A protein surface that mixes charged and greasy side chains poses a double problem: a binder has to cover the nonpolar groups while leaving each charge either solvated or paired. Here that surface belonged to an HTH arsR-type domain-containing protein from the Bacteroidota/Chlorobiota group. Nothing was measured at the bench, and all structures and binding outcomes were computed.

Target sequence: MTDRRHSHRREIASARATLADDGLVTDMAETFKVLSDPTRLKIVIALAQHELCTYDIAQVIGSSESVVSHQLRLLKALRLVRQRKEGKLVFTMLDDEHIDDLLRMARRHCEESEA

The starting design was an 83-residue helical minibinder: MKKKKFSPEEEERIDRLLDRALDLLVEIREDFPPPNPELRRKFRKLVRLLLRFEDTDDEEYLREIIRLAEEIMEEYRAEKKKQ

Predicted structure:
Amino acid sequence: MTDRRHSHRREIASARATLADDGLVTDMAETFKVLSDPTRLKIVIALAQHELCTYDIAQVIGSSESVVSHQLRLLKALRLVRQRKEGKLVFTMLDDEHIDDLLRMARRHCEESEA
Amino acid sequence: MKKKKFSPEEEERIDRLLDRALDLLVEIREDFPPPNPELRRKFRKLVRLLLRFEDTDDEEYLREIIRLAEEIMEEYRAEKKKQ
Repeated sequence: MTDRRHSHRREIASARATLADDGLVTDMAETFKVLSDPTRLKIVIALAQHELCTYDIAQVIGSSESVVSHQLRLLKALRLVRQRKEGKLVFTMLDDEHIDDLLRMARRHCEESEA
Repeated sequence: MKKKKFSPEEEERIDRLLDRALDLLVEIREDFPPPNPELRRKFRKLVRLLLRFEDTDDEEYLREIIRLAEEIMEEYRAEKKKQ
């Protein structure tokens, strides 16, 4: 009681209860791990502006279509992006508003100039 | 991914297997309720192995990816036949 460290038992118990869902925490950790790769992050950031076909994504990030295609398959499996076909082209976009919100919050946290 | 030593033929085989595994994962997630807990756990493991392969280019992860993708496809098709 006189030492704040000794009085933190309730906060520790509350925090432990929040972590009881190990499956959710694992899923969240893997999502962040997917996004922590610079190439995948560049792809997802580019898609926040516009939906793009695979060739255009490759041009934007400076990689081969093969590299981009592999990354898009991973992102799609984790529901970070979704795709549609238009003729022979496959267009990719962010899966939903929550992914866009996540990217905007991360960007604000890292500080950036909006000239 | 860029610093690797796979031959062009090996990369094409890797691409085809990865394509099949990921297409199956997407199909399951879009066409059916989430698979039984065991199959869902295997799909998560496949994603983790893919990420580790992408990070390390370690061929041992590729072997595990191939084995697990084949196992998932067999189990998914068996469940689909019940419907």

Each round made replacements in the parent sequence, meaning the best binder up to that point.

Round 1 made L18I and L22M in helix 1 and D55N in helix 2, and against the parent sequence the set likely lost on binding. It reshaped two nonpolar side chains and removed a charge. Neither design could be placed reliably on the target, so contacts offered no explanation.

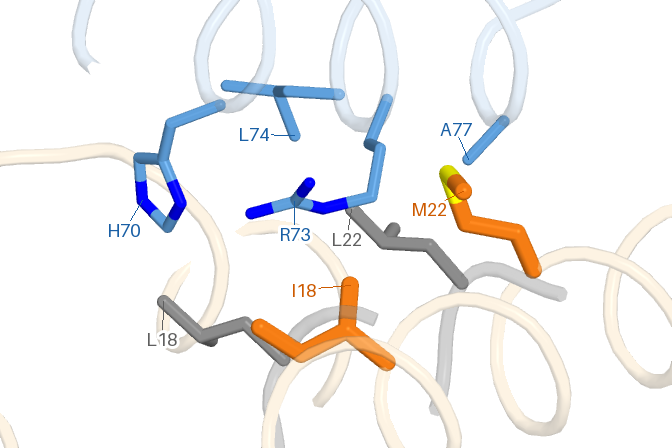
Binder L22M and L18I are shown near target H70, R73, L74 and A77, with old side chains gray, new ones orange and target residues blue. In every panel, a dashed line is a polar contact in that particular model; only those that persist from model to model count as bonds in the text.

In round 2, R44K, E54L and D55E pushed predicted binding downward. Two of these helix 2 replacements conserved charge, while E54L traded an acid for a hydrocarbon. The binding mode remained uncertain, and the parent sequence stayed.

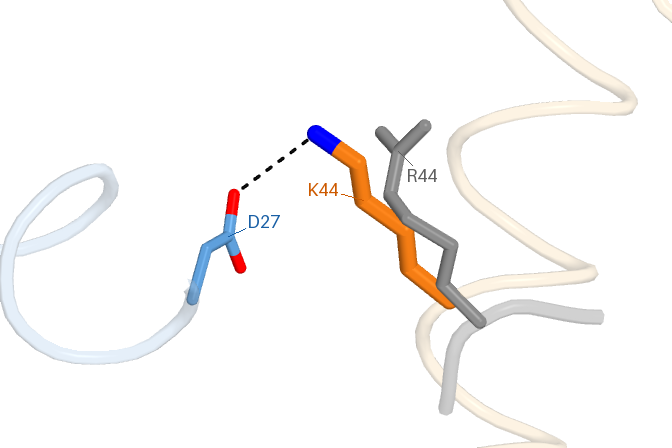
Binder R44K is shown near target D27, with the old binder laid onto the new pose.

For this binder, round 3's D15E and D19S were predicted to be roughly binding-neutral. Lengthening one helix 1 acid and turning another into a small alcohol produced no defined interface, and the pair was not kept.

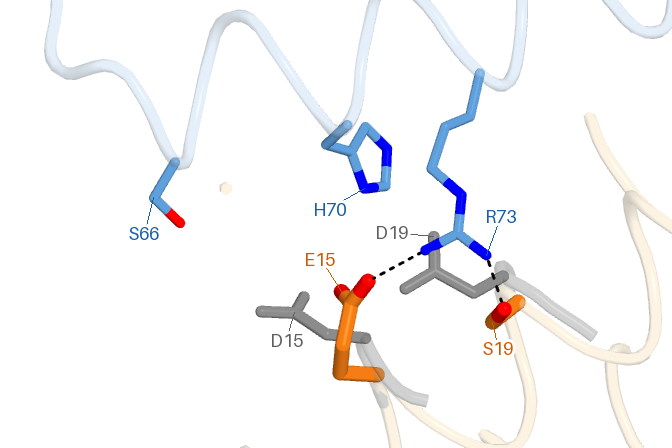
Binder D15E and D19S appear with target S66, H70 and R73.

With D19E and L22N in place for round 4, the target was modelled as less well engaged than by the parent sequence. Asparagine is more polar than leucine and less suited to a helix, a possible cost, though no dependable complex was available to check this.

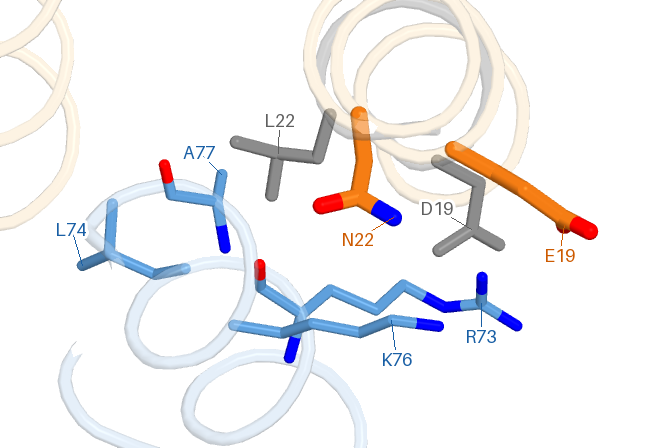
Binder L22N and D19E are drawn with target R73, L74, K76 and A77.

Computed affinity following E30W and E54N, in round 5, turned out lower. Helices 1 and 2 each gave up an acid, for a bulky indole and a short amide respectively, and the binder's placement stayed unresolved.

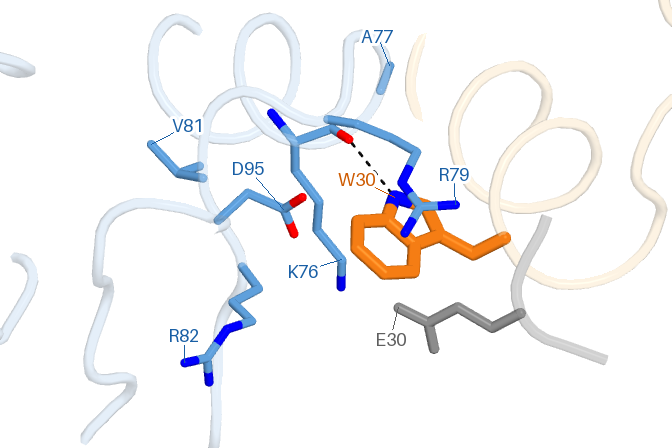
Binder E30W is shown among target residues including K76, A77 and R79.

Round 6 introduced L22Q and E30Q, which were expected to lose to the parent sequence on binding. Neutral amides displaced a hydrophobic group and a charge on helix 1, and their effects could not be separated.

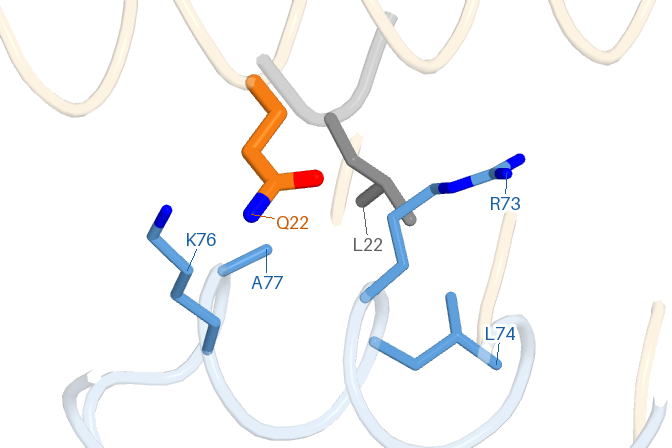
Binder L22Q appears with target R73, L74, K76 and A77.

In round 7, D19L and E54V moved modelled binding downward. Both exchanged a carboxylate for a nonpolar side chain, but the extra greasy surface did not settle the binder on the target.

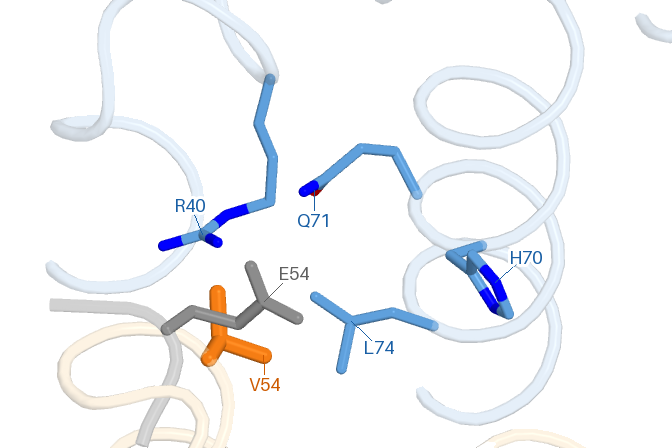
Binder E54V is drawn with target R40, H70, Q71 and L74.

Round 8's D15E and L25V came out about neutral for predicted binding. These helix 1 replacements changed size while preserving chemical character. The interface was still undefined, and neither was carried forward.

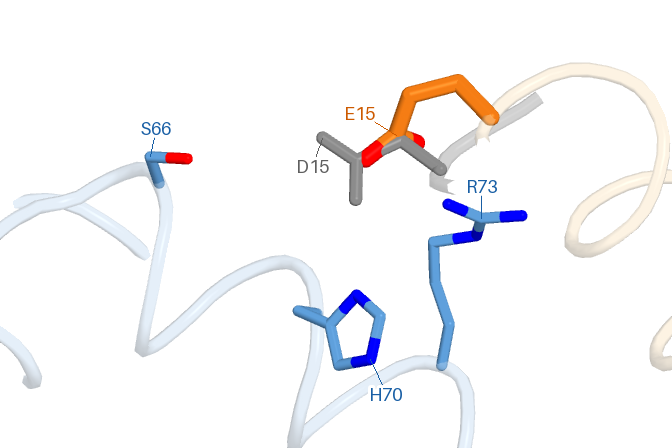
Binder D15E is shown with target S66, H70 and R73.

With L22K and L51F installed in round 9, predicted engagement of the target was poorer than for the parent sequence. One leucine became a cation on helix 1 and another an aromatic residue on helix 2. Without a trustworthy complex, the cause stayed open.

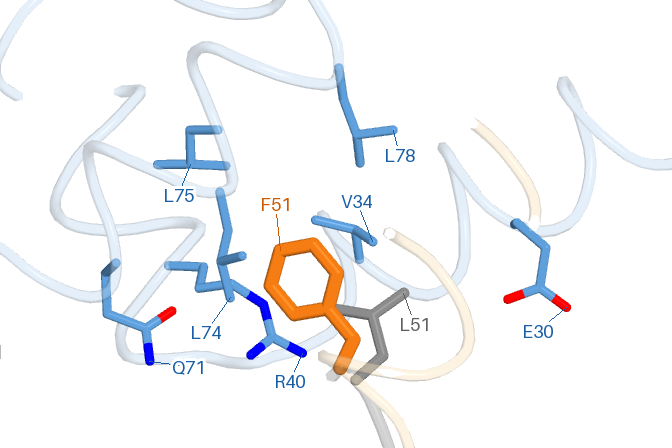
Binder L51F appears among target residues including E30, V34, R40 and L78.

Expected affinity after round 10's D15N and D19E was essentially unchanged. Removing one helix 1 charge and extending its neighbour a turn away left the docking ambiguous, and the parent sequence was retained.

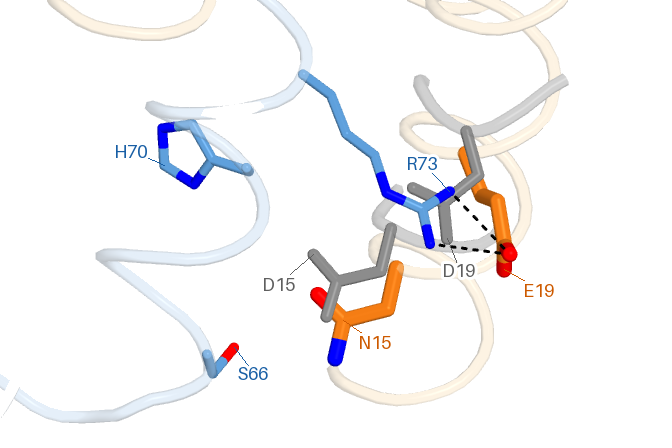
Binder D19E and D15N are drawn with target S66, H70 and R73.

Round 11 tried D19Q and V26Y, which likely lost to the parent sequence in computed binding. Helix 1 shed a charge and gained a large phenol ring, with no reliable contacts to show which mattered.

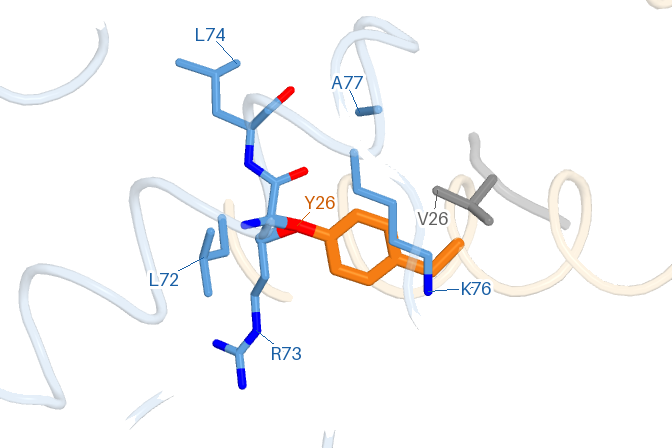
Binder V26Y is shown with target L72, R73, L74, K76 and A77.

In round 12, R29K and L50Q drove predicted binding down. The first kept a positive charge on helix 1, and the second put a flexible polar side chain on helix 2. The geometry was too uncertain to explain the drop.

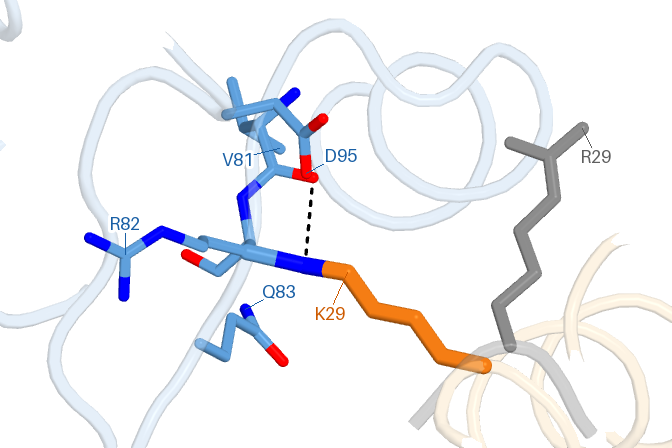
Binder R29K appears with target V81, R82, Q83 and D95, the old binder superimposed on the new pose.

Round 13's L22M and E30V were predicted to hinder binding. Methionine is more flexible than leucine and valine is a poorer helix former than glutamate, but with no settled interface these were only candidate causes. The starting design remained the parent sequence.

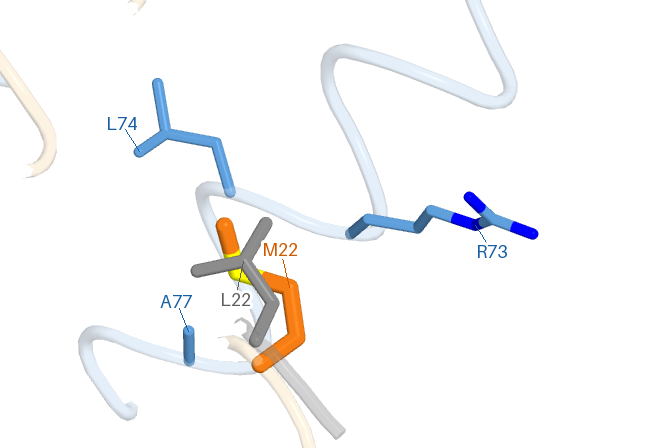
Binder L22M is drawn with target R73, L74 and A77.

With L50H and D55E in place for round 14, the target was modelled as far better engaged than by the parent sequence. The binder now took a well-defined position, in which H50 on helix 2 rested against target L74, while E55 made no persistent contact. An imidazole offers a flat face to a leucine while keeping polar edges, which may suit this mixed surface better than leucine or the glutamine of round 12. Neither replacement was tested alone, however, and both were carried forward.

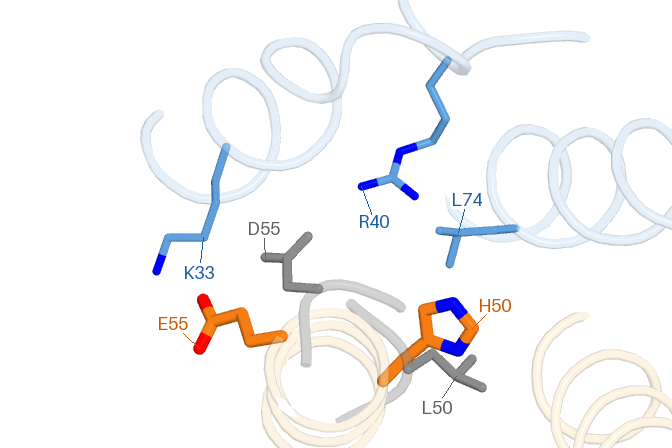
Binder L50H and D55E are shown with target K33, R40 and L74.

Computed affinity following R44H and I65Q, in round 15, turned out higher. On helix 2, R44 had lain against target T26 and E30 and formed a salt bridge with target D27. H44 touched all of these and hydrogen-bonded to the acids, whereas position 65 on helix 3 had no steady contact before or after. Binder L25, R40 and V47 gained packing against target A77, G23 and E30, respectively. Binder R48 lost its salt bridge to target E30, but a like-charge approach between binder E54 and target D37 also disappeared. The shorter histidine may have let the helices seat more snugly, although I65Q could have contributed. Both entered the parent sequence.

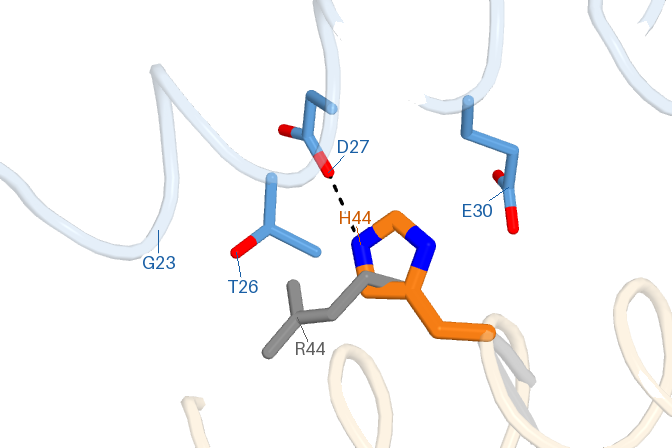
Binder R44H appears with target G23, T26, D27 and E30.

Round 16 combined E30M, P34M and L51F, which likely beat the parent sequence on predicted binding. On helix 1, binder E30 had formed a salt bridge with target K76, and M30 leaned on that lysine instead, plausibly using its hydrocarbon stem. F51 covered target K33 and V34 as leucine had, with a broader side chain. Loop position 34 made no lasting contact in either form, and binder R29 lost a backbone hydrogen bond to target R79. Better nonpolar packing was a reasonable inference, but L51F had also been in round 9's losing pair, and no replacement could take sole credit. All three were kept.

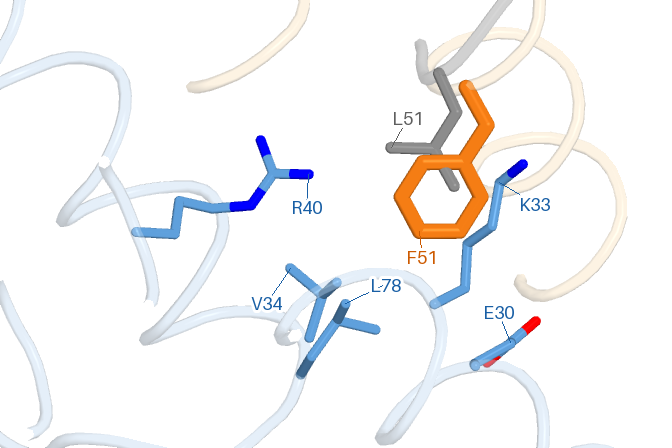
Binder L51F is drawn with target E30, K33, V34, R40 and L78.

In round 17, L18F and R40E pushed predicted binding sharply downward. F18 on helix 1 met target H70 as leucine had. On helix 2, binder R40 had been salt-bridged to target D27, and E40 found no stable partner. The hydrogen bond from binder D15 to target S66 and the contact of binder F43 with target A77 were also lost. Reversing a charge beside a target acid seemed the likelier cause, though the larger ring at 18 might have shifted the fit. The pair was dropped.

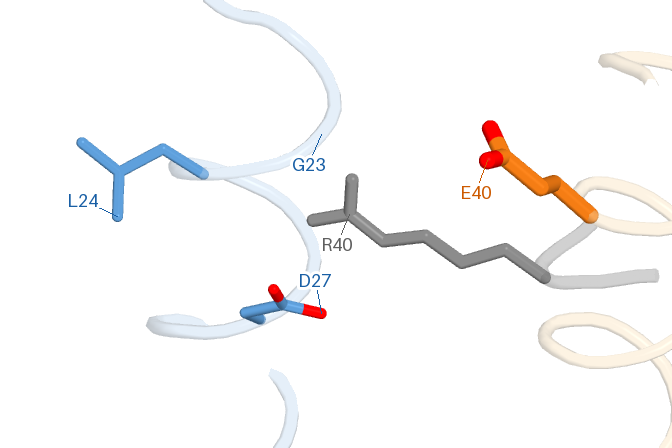
Binder R40E is shown with target G23, L24 and D27.

Round 18's L22D, V47Q and E55D were predicted to hinder binding severely. In the parent sequence, L22 nestled among target H70, R73 and L74, V47 lay against target E30 and L78, and E55 by now formed a salt bridge with target K33. The variant no longer had a credible docked position. Burying polar groups at two nonpolar contacts was probably costly, and the shorter acid may have reached the lysine less easily. None was retained.

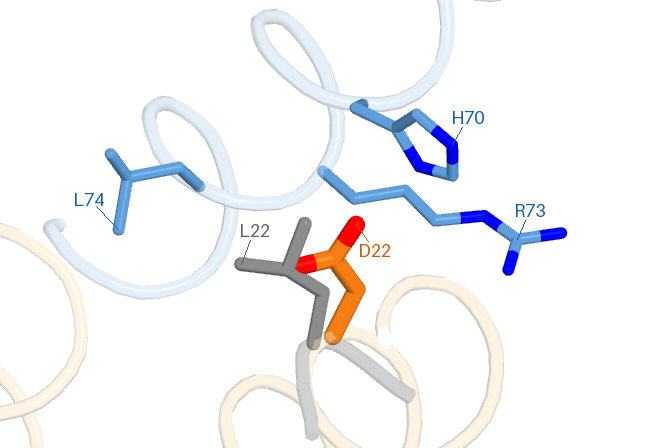
Binder L22D appears with target H70, R73 and L74.

With V26I and H44Y in place for round 19, modelled engagement was weaker than for the parent sequence. V26 had touched target R73 and K76, whereas I26 touched R73 and A77. Y44 lay against target D27 and E30 but lacked histidine's hydrogen bonds to them and its contact with target T26. Binder F43 moved from target A77 to L78, binder V47 lost target E30, and binder D15 lost its hydrogen bond to target S66. The added bulk may have disturbed a close fit, and both replacements were discarded.

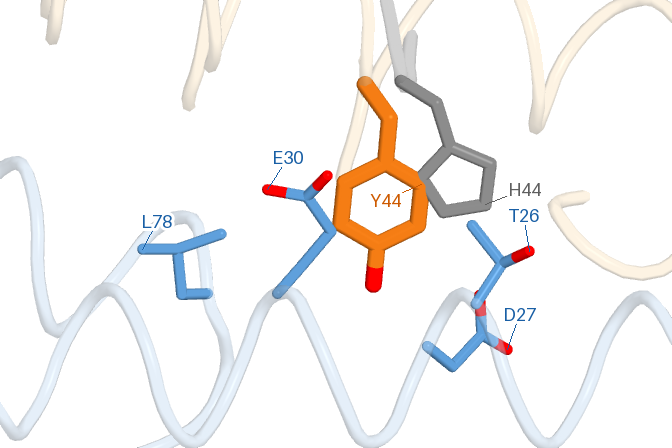
Binder H44Y is drawn with target T26, D27, E30 and L78.

The best design was that of round 16, which carried E30M, P34M, R44H, L50H, L51F, D55E and I65Q and was predicted to bind far better than the start: MKKKKFSPEEEERIDRLLDRALDLLVEIRMDFPMPNPELRRKFHKLVRLHFRFEETDDEEYLREQIRLAEEIMEEYRAEKKKQ

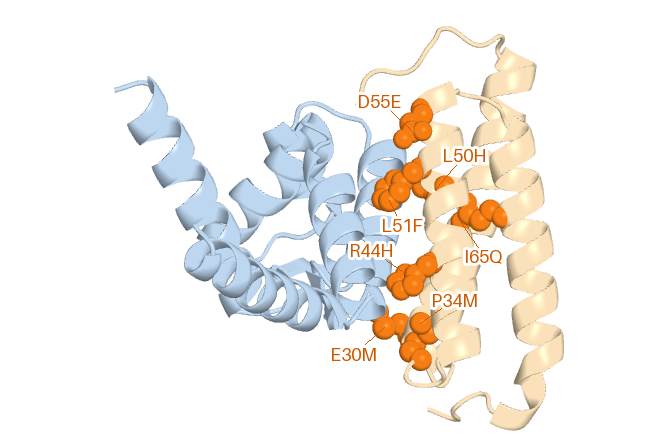
The whole final complex is shown with the target pale blue, the binder pale orange and the side chains that differ from the start as orange spheres.

For this target, the predictions favored two binder helices presenting a mostly nonpolar centre bordered by matched charges. On helix 1, aliphatic side chains at 18, 22, 25 and 26, together with M30, covered target H70, R73, L74, K76 and A77. Binder D19 and D23 paired with target R73, D15 hydrogen-bonded to target S66, and R29 reached the backbone of target A77. Positions 15, 19 and 25 tolerated some modest changes, although only tested before an interface was defined.

On helix 2, the favored arrangement put F43, V47, H50 and F51 against target A77, L78, L74 and V34, respectively. The target's acidic D27 and E30 were best met by a cation at binder 40 and a compact hydrogen-bonding histidine at 44, and its basic R40 and K33 by glutamates at binder 54 and 55.

The predictions argued against replacing binder L22 or removing the acid at 54, since every round that did so lost. They also disfavored an acid at binder 40, a polar group at 47, and more bulk than leucine at 18, valine at 26 or histidine at 44. Because replacements always came in groups, each of these preferences remained an inference.